# A nanobody against a Saccharibacteria phosphatase domain

The site on this phosphotyrosine protein phosphatase I domain-containing protein, from Candidatus Saccharibacteria, poses a problem of mixed chemistry. It is largely helical, with hydrophobic side chains lying among charged and polar ones. A binder has to cover the greasy surface while leaving the polar groups either a partner or access to water.

Target sequence: MRILFVCEGNMMRSQMAEVFYNSLTNSSAATSAGATAETKDHISPRAIEVLDEVGIDGRNLRPKQATPAMVEQADRVVYFPSDFMPDYVKDSPKAELWDVVDPHYHREQGMDLVRTVRDDIRHKVAVLVSKT

Starting nanobody: AVQLQASGGGFVQPGGSLRLSCAASGFTFEIDIMGWFRQAPGKEREFVSSIVWEDGDTNYADSVKGRFTISRDNSKNTVYLQMNSLRAEDTATYYCAKTEVSRGFRLSRYWGQGTQVTVSS

Here is the predicted structure of the unmutated complex.
């Protein structure tokens, strides 16, 4: 089964979901993308930090722009809240919303929020994997 | 080693009820998920219901929503599946499963022996 995780920038939430899914399933079945991904060489440094805390090296992860082809190729799509989420993601019959806040818009809450988001996504991924 | 003891299967008429039980050897991992799966002859095993031990979060297959209820008893390390309004399509071997996630992102899955549920007039 192929699964696509989509968040706004592919800098944090969808990247963490991808690596947690692939780690828990010992596979490469998950990939991720962003609604408005930037062309950058790396993901959020705060994402890398909280992944290091749980033993995952995120330094080779890169933001990727979501495309309709990615949605078509996936068996399941999970997306996170964003004002910029395209209709081909939101309206897909394969799509499910995970209501997880974007820490980018709440920087005043610091790393505690980033860790909370990490742990919430880990929990949701574990439940998803447990159903198969 | 995780040991799972499932019980409570049997014969029942359509519209009837059964309660399945699954006792486990313990819940010591960061994430422990107990679940029920079923397999009818000639079909693939399918997900029925699950509960996250630590917070009680429940999930159901669409085919059983509103008819089946999963619950837990922490004092007995036991999960229950209350099956109401049973239909012939519910006839299957029911399996209890435990999914464990450790601190190091290691996933383990354990299966109990099945218990037969037969819904027939």
């Amino acid at each position: 089964m192929r699964i696509l995780f989509v968040c706004e920038g592919n800098m944090m939430r969808s990247q963490m979901a991808e690596v947690f899914y692939n780690s828990l399933t010992n596979s490469s079945a998950a990939t991720s993308a962003g609604a408005t991904a930037e062309t950058k060489d790396h993901i959020s440094p705060r994402a890398i930090e909280v992944l290091d805390e749980v033993g995952i090296d995120g330094r080779n992860l890169r933001p990727k722009q979501a495309t309709p082809a990615m949605v078509e190729q996936a068996d399941r799509v999970v997306y996170f809240p964003s004002d910029f989420m395209p209709d081909y993601v939101k309206d897909s019959p394969k799509a499910e919303l995970w209501d997880v806040v974007d820490p980018h818009y709440h920087r005043e809450q610091g790393m505690d929020l980033v860790r909370t988001v990490r742990d919430d996504i880990r929990h949701k991924v574990a439940v998803l994997v447990s159903k198969t | 080693a995780v040991q799972l003891q499932a019980s409570g299967g049997g014969f029942v008429q359509p519209g009837g009820s059964l309660r399945l039980s699954c006792a486990a050897s313990g819940f010591t991992f960061e994430i422990d998920i107990m679940g029920w799966f079923r397999q009818a002859p000639g079909k693939e095993r399918e997900f029925v219901s699950s509960i996250v031990w630590e917070d009680g979060d429940t999930n159901y297959a669409d085919s059983v929503k509103g008819r089946f209820t999963i619950s837990r008893d922490n004092s007995k390390n036991t999960v229950y599946l209350q099956m109401n309004s049973l239909r012939a399509e519910d006839t299957a071997t029911y399996y209890c499963a435990k999914t464990e996630v450790s601190r190091g992102f290691r996933l383990s899955r354990y299966w109990g022996q099945g218990t037969q549920v037969t819904v027939s007039s």

All structures and binding effects here are model predictions, and experiments might show something different. Residues are numbered sequentially along each chain, without antibody conventions. Each design mutates the parent sequence, meaning the best nanobody so far, and is compared with it.

## The hydrophobic surface around target L24

V101Q, in CDR3, is predicted to be very damaging. In the parent sequence V101 rests against target L24, whereas the glutamine variant has no reliable placement on the target. A longer side chain ending in a polar amide is probably a poor partner for leucine.

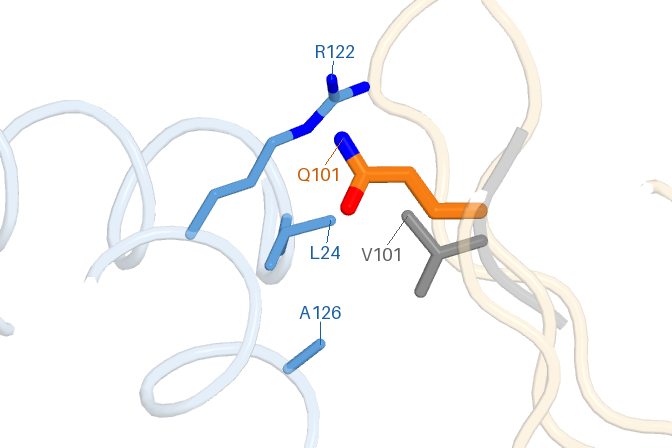
V101Q near target L24, R122 and A126, with the old side chain gray, the new one orange and target residues blue. The close-ups each come from a single predicted structure, whose polar contacts are dashed; only those that persist from model to model count as bonds in the text.

V101H is also predicted to bind far worse. An imidazole ring replaces the small aliphatic group touching target L24, and the binding geometry again becomes uncertain. Histidine and glutamine are both larger and more polar than valine, so either property could be responsible.

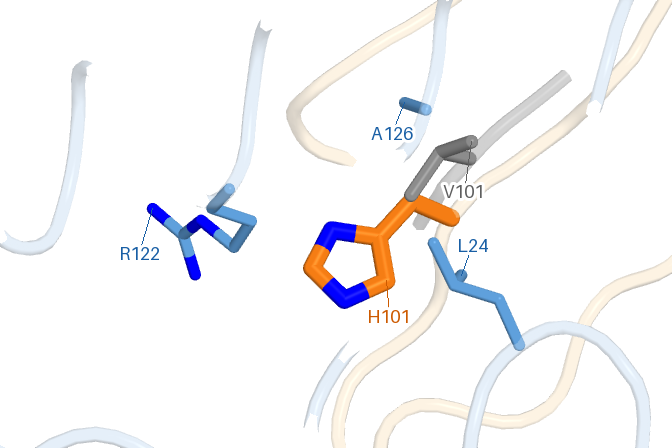
V101H with target L24, R122 and A126.

The calculation strongly disfavors I33L+L107Y. I33 in CDR1 normally lies across A126, V127 and S130 on the target's last helix, while L107 in CDR3 bridges target L24 and V129. No trustworthy complex emerges for the variant. Altered branching at 33 or a bulky phenol at 107 could spoil the fit.

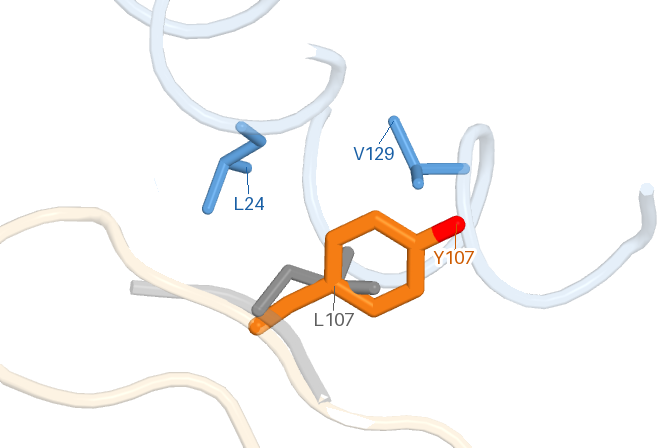
L107Y beside target L24 and V129.

For F105V, the predicted effect is negative. The CDR3 phenylalanine reaches target F20, L24, V54, I56 and R122, a mostly hydrophobic cluster. Valine keeps only I56 from that set and adds a backbone hydrogen bond to target S23, while nanobody S102 loses its backbone bond to target R122. Valine appears too short to span the cluster.

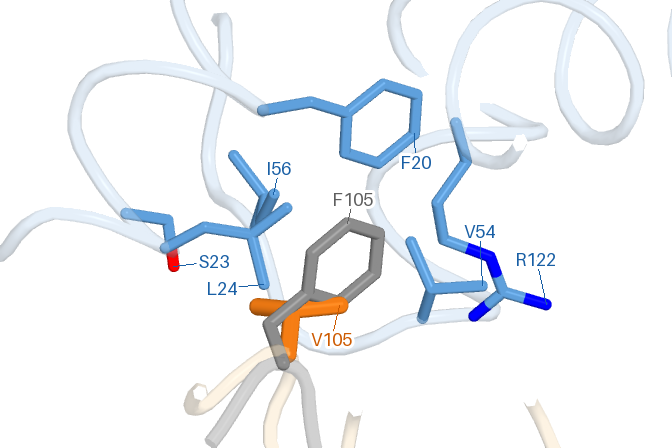
F105V among target F20, S23, L24, V54, I56 and R122.

## Along the target's C-terminal helix

E30D+R109G is expected to hurt considerably. In the parent sequence, E30 in CDR1 forms a salt bridge with target R122, and R109 in CDR3 hydrogen-bonds to the backbone of target V129 and S130. Aspartate keeps the charge with less reach, and glycine removes a side chain altogether. The variant cannot be placed with confidence, and this design does not separate the two effects.

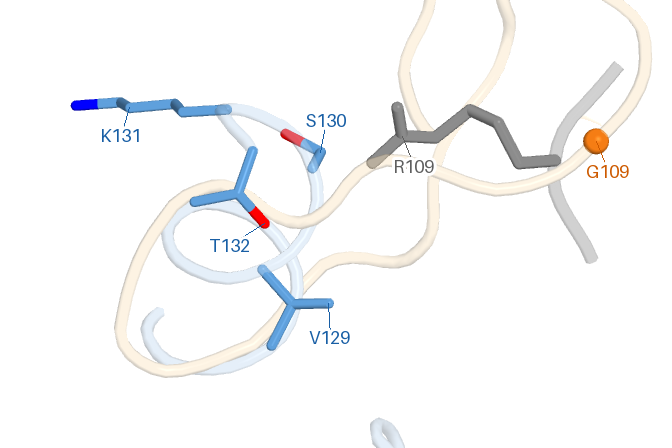
R109G laid onto the parent's pose, with target V129, S130, K131 and T132.

D55N+T99W is predicted to bind worse. D55 in CDR2 only grazes target H123, and asparagine makes no lasting contact. In CDR3, tryptophan keeps the threonine's packing against target S130 and adds a hydrogen bond to its backbone. Nanobody I31 also gains contact with target R122, but nanobody R109 loses its bond to target V129 and its packing on S130. The large indole may be making its contacts at the arginine's expense.

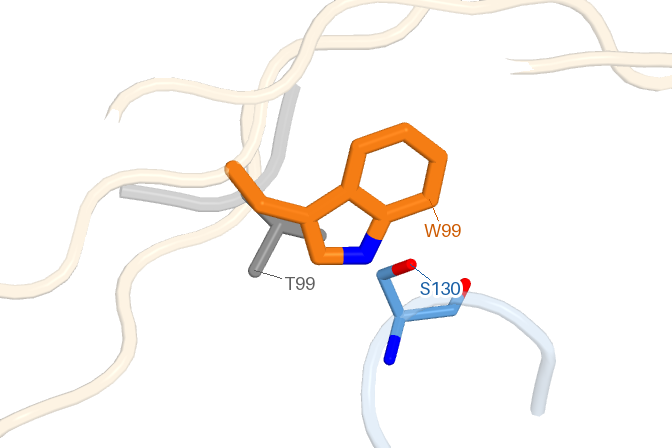
T99W next to target S130.

The predicted effect of I31Y+R109S is strongly negative. I31 in CDR1 ordinarily sits against target A126, where a tyrosine may be hard to accommodate, and serine is probably too short to reproduce the backbone bonds of nanobody R109. With no dependable structure for the variant, both explanations remain conjecture.

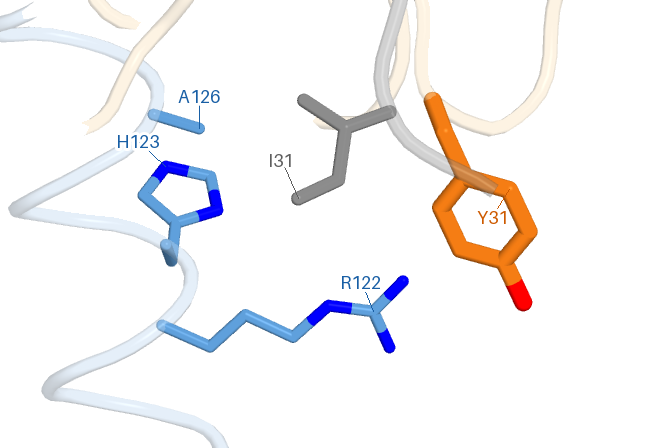
I31Y superimposed on the parent's pose, near target R122, H123 and A126.

S102E is predicted to be tolerated, with essentially no change, and is not carried forward. This CDR3 position keeps its backbone hydrogen bond to target R122, as a main-chain interaction plausibly would. The new carboxylate forms no salt bridge with that arginine, and nanobody I31 loses its contact with target A126. Placing opposite charges near each other does not ensure that they pair.

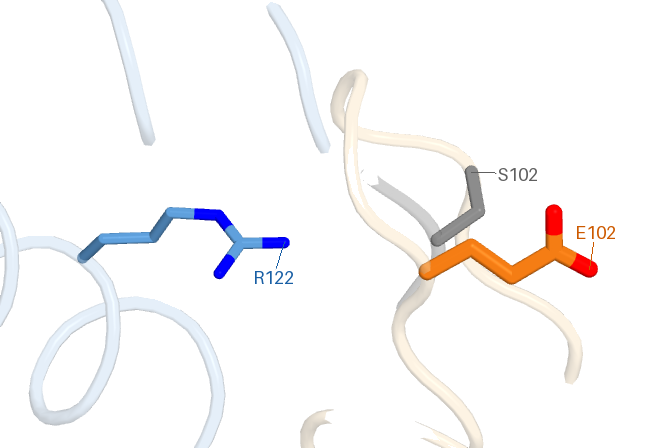
S102E and target R122.

I31D+S102Y is heavily disfavored by the calculation. It puts a charge where isoleucine covered target A126, and a large ring where serine made a backbone bond to target R122. The model finds no convincing arrangement for the complex. Stripping water from aspartate against a nonpolar surface could be costly, though the tyrosine may contribute too.

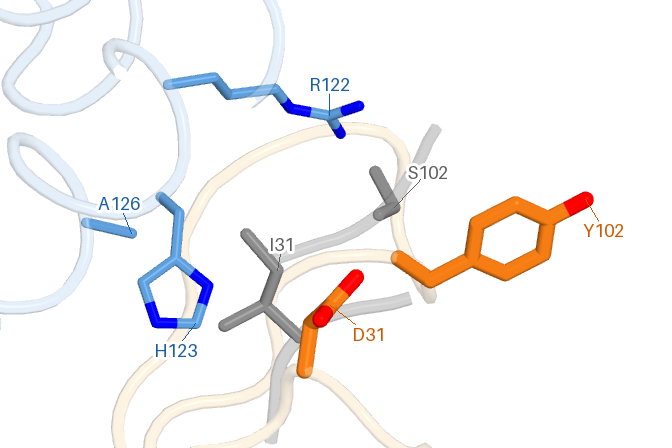
I31D+S102Y overlaid on the parent's pose, with target R122, H123 and A126.

I33Y+L107W is predicted to bind much worse. Aromatic rings replace the isoleucine on target A126, V127 and S130 and the leucine on target L24 and V129, leaving the binding mode unresolved. Both designs that alter this pair enlarge residue 107, which suggests limited room, but neither tests one position alone.

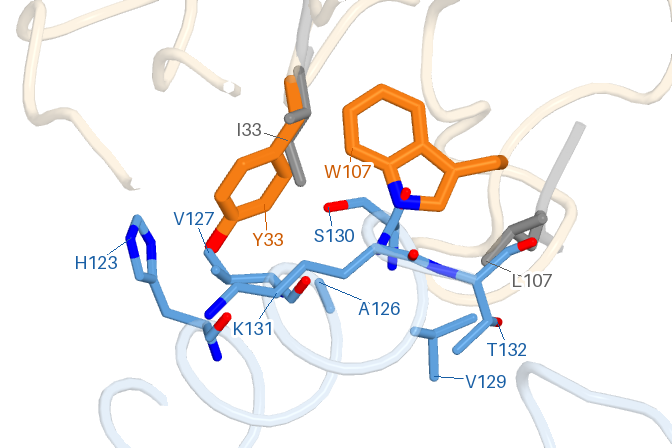
I33Y+L107W placed on the parent's pose, with target H123, A126, V127 and V129 through T132.

V52Y, in CDR2, is expected to hurt. Valine only brushes target H123 and V127, whereas tyrosine packs against H123, and nanobody I31 picks up target R122. These added contacts do not explain the loss.

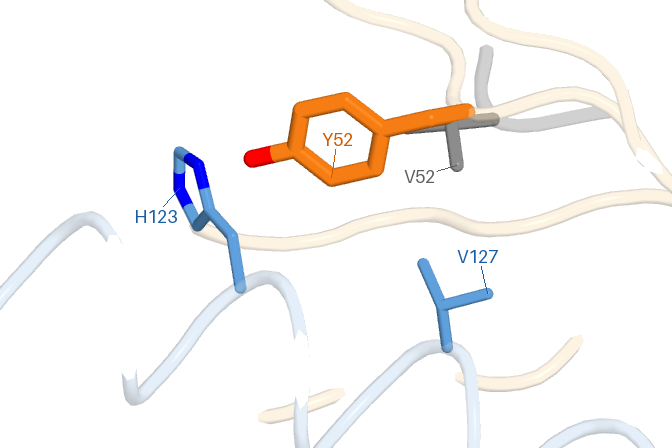
V52Y beside target H123 and V127.

## Target R122 and the neighboring hydrophobic cluster

E30D+G104F is predicted to be advantageous, and this design becomes the parent sequence. D30 preserves the salt bridge to target R122, which nanobody I31 now touches as well. In CDR3, G104 has no persistent contact, but phenylalanine there lies against target V54 and G55. Covering this extra surface is a plausible source of the gain, although neither mutation is tested alone. The intact bridge also suggests that R109G is the greater liability in E30D+R109G.

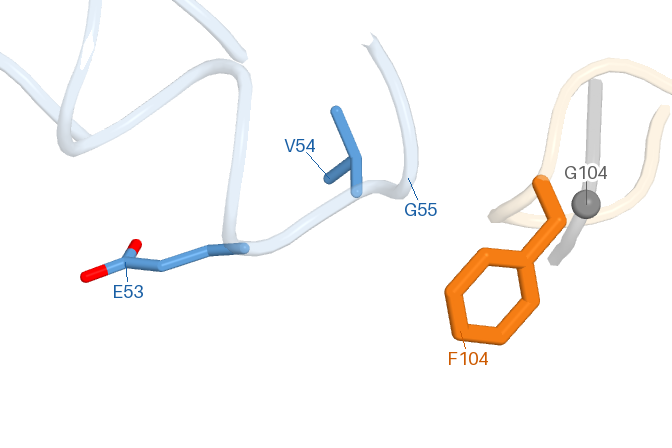
G104F with target E53, V54 and G55.

V101Y+R109G has a large negative predicted effect. In the new parent sequence V101 touches both L24 and A126 of the target, and R109 still bonds to the end of the target helix. The variant's position on the target is uncertain. Crowding at 101 and lost hydrogen bonds at 109 would each fit the earlier designs.

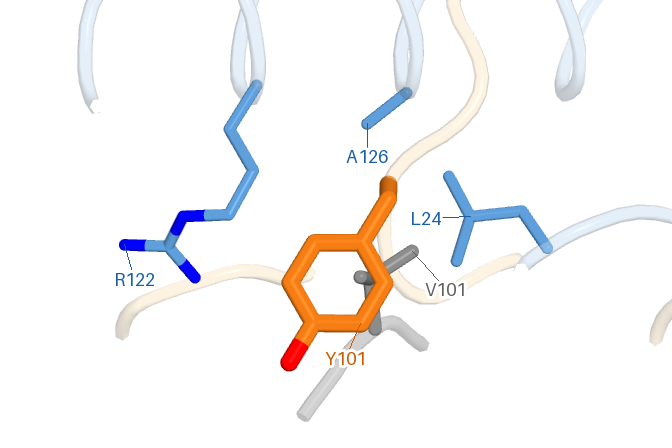
V101Y laid over the parent's pose, near target L24, R122 and A126.

F105L is predicted to bind better and joins the parent sequence. Leucine contacts the same target residues as the phenylalanine it replaces: F20, S23, L24, V54, I56 and R122. The contacts alone therefore do not account for the gain. One reading is that leucine has the reach that valine lacks, yet settles into the cluster more easily than a rigid ring.

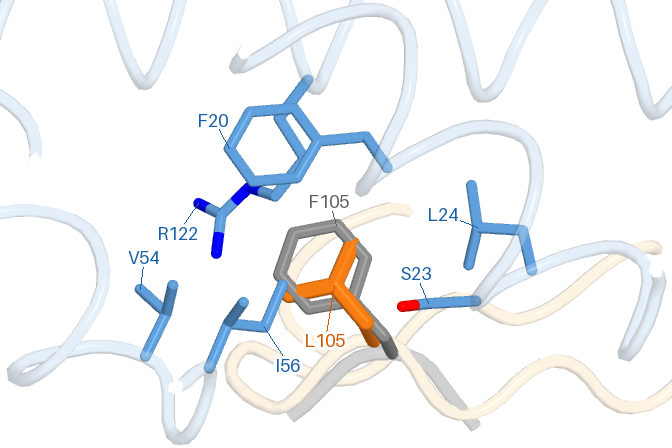
F105L among target F20, S23, L24, V54, I56 and R122.

## From target H123 to the end of the helix

The predicted effect of D57E is neutral, so the parent sequence keeps D57. This CDR2 aspartate scarcely reaches target H123, while the longer glutamate forms a hydrogen bond with it. The bond may only repay the cost of displacing water and ordering a flexible side chain.

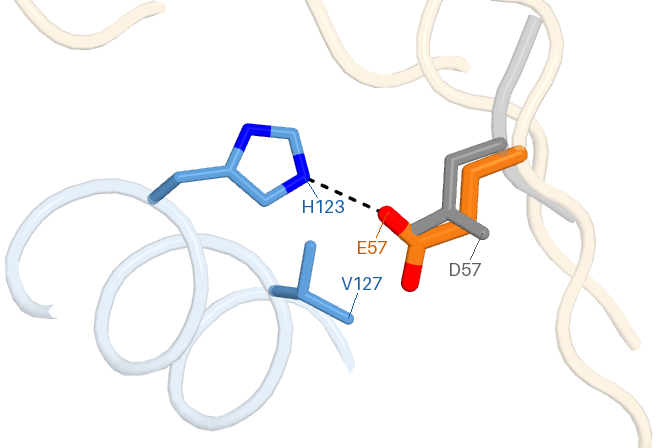
D57E near target H123 and V127.

S102K+R109Q is predicted to be severely damaging. In this parent, S102 has only marginal contact with target R122, as does the lysine, which brings a like charge nearby. Q109 retains the hydrogen bond to the backbone of target S130, but lacks the arginine's packing there and its bond to target V129. Nanobody F37 also loses target T132, and nanobody L105 loses target V54. A looser hold on the helix end may shift the wider interface, though the lysine could share the blame.

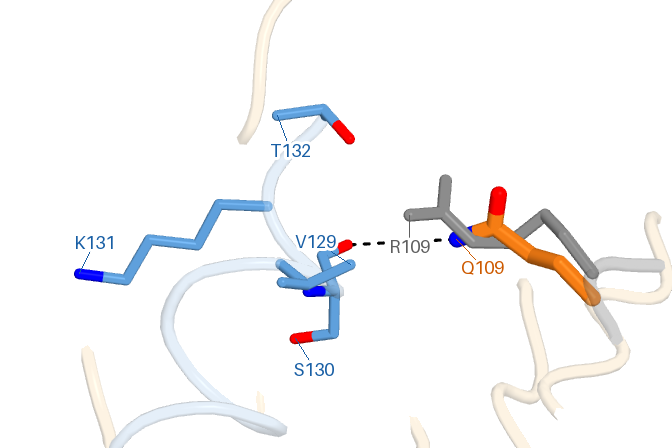
R109Q with target V129, S130, K131 and T132.

S108K is expected neither to help nor to hurt, and is not kept. Neither serine nor lysine at this CDR3 position holds a contact with the target. The side chain probably points away from the interface, even though both adjacent residues engage it.

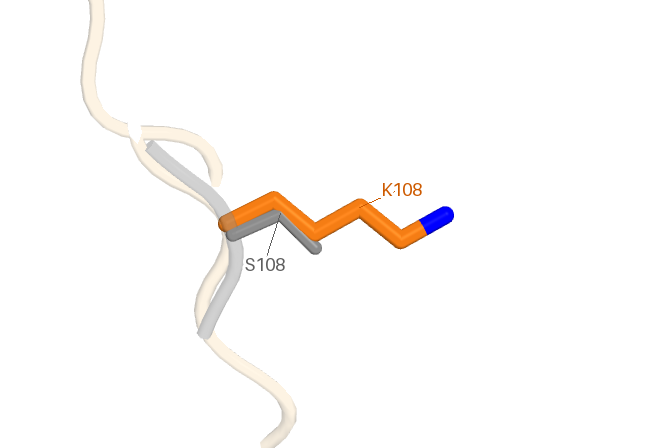
S108K, with no target residue close enough to be drawn.

T99Y+L105F is strongly disfavored by the calculation. Tyrosine still packs against target S130, and the restored phenylalanine meets the same cluster as leucine. Nanobody V101 gains a backbone bond to target R122, but L107 loses target V129, and R109 loses its bond to target V129 and its packing on S130. Reversing F105L presumably explains part of the drop. The same R109 contacts disappear in the design containing T99W, suggesting that large rings at 99 disturb the arginine.

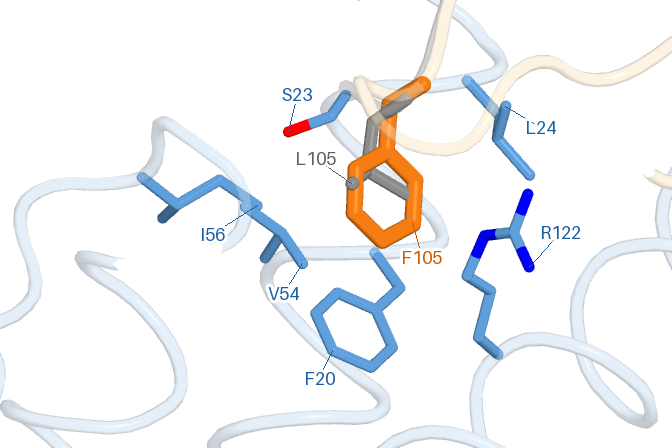
L105F among target F20, S23, L24, V54, I56 and R122.

## The interface as a whole

The best design is E30D+G104F+F105L. It is predicted to bind far better than the starting nanobody, and its interface is modelled with confidence.

Final sequence: AVQLQASGGGFVQPGGSLRLSCAASGFTFDIDIMGWFRQAPGKEREFVSSIVWEDGDTNYADSVKGRFTISRDNSKNTVYLQMNSLRAEDTATYYCAKTEVSRFLRLSRYWGQGTQVTVSS

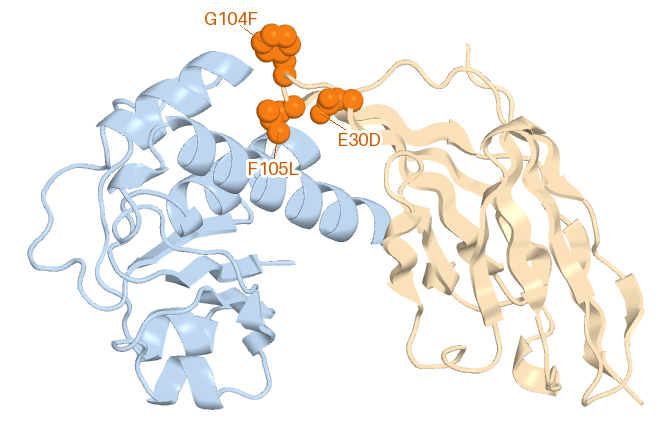
The final complex, with the target pale blue, the nanobody pale orange and the side chains that differ from the start as orange spheres.

The predictions favor a hydrophobic CDR3 with closely matched side-chain sizes. At 105, facing the target cluster around F20, L24 and I56, leucine is preferred to phenylalanine, and phenylalanine to valine. V101 and L107 cover target L24, while I31 and I33 lie along the target's last helix. A phenylalanine at 104, favored together with D30, extends the covered surface at target V54. Nanobody F37, F47 and N59 pack against target K131, but their alternatives are untested.

The favored designs also hold that helix through polar contacts: an acidic residue at 30 pairs with target R122, and an arginine at 109 bonds to the backbone of target V129 and S130. Arginine plausibly suits the exposed carbonyls at a helix's C-terminal end. Every design that replaces it is predicted to bind far worse, although each carries a second mutation.

The calculations argue against larger polar residues at 101 and tyrosine at 52. On the evidence of paired mutations only, they also discourage aromatic rings at 99 and 107 and replacement of I31 or I33. S102E, D57E and S108K are predicted to be tolerated without benefit, so those positions may offer room to adjust the nanobody's charge.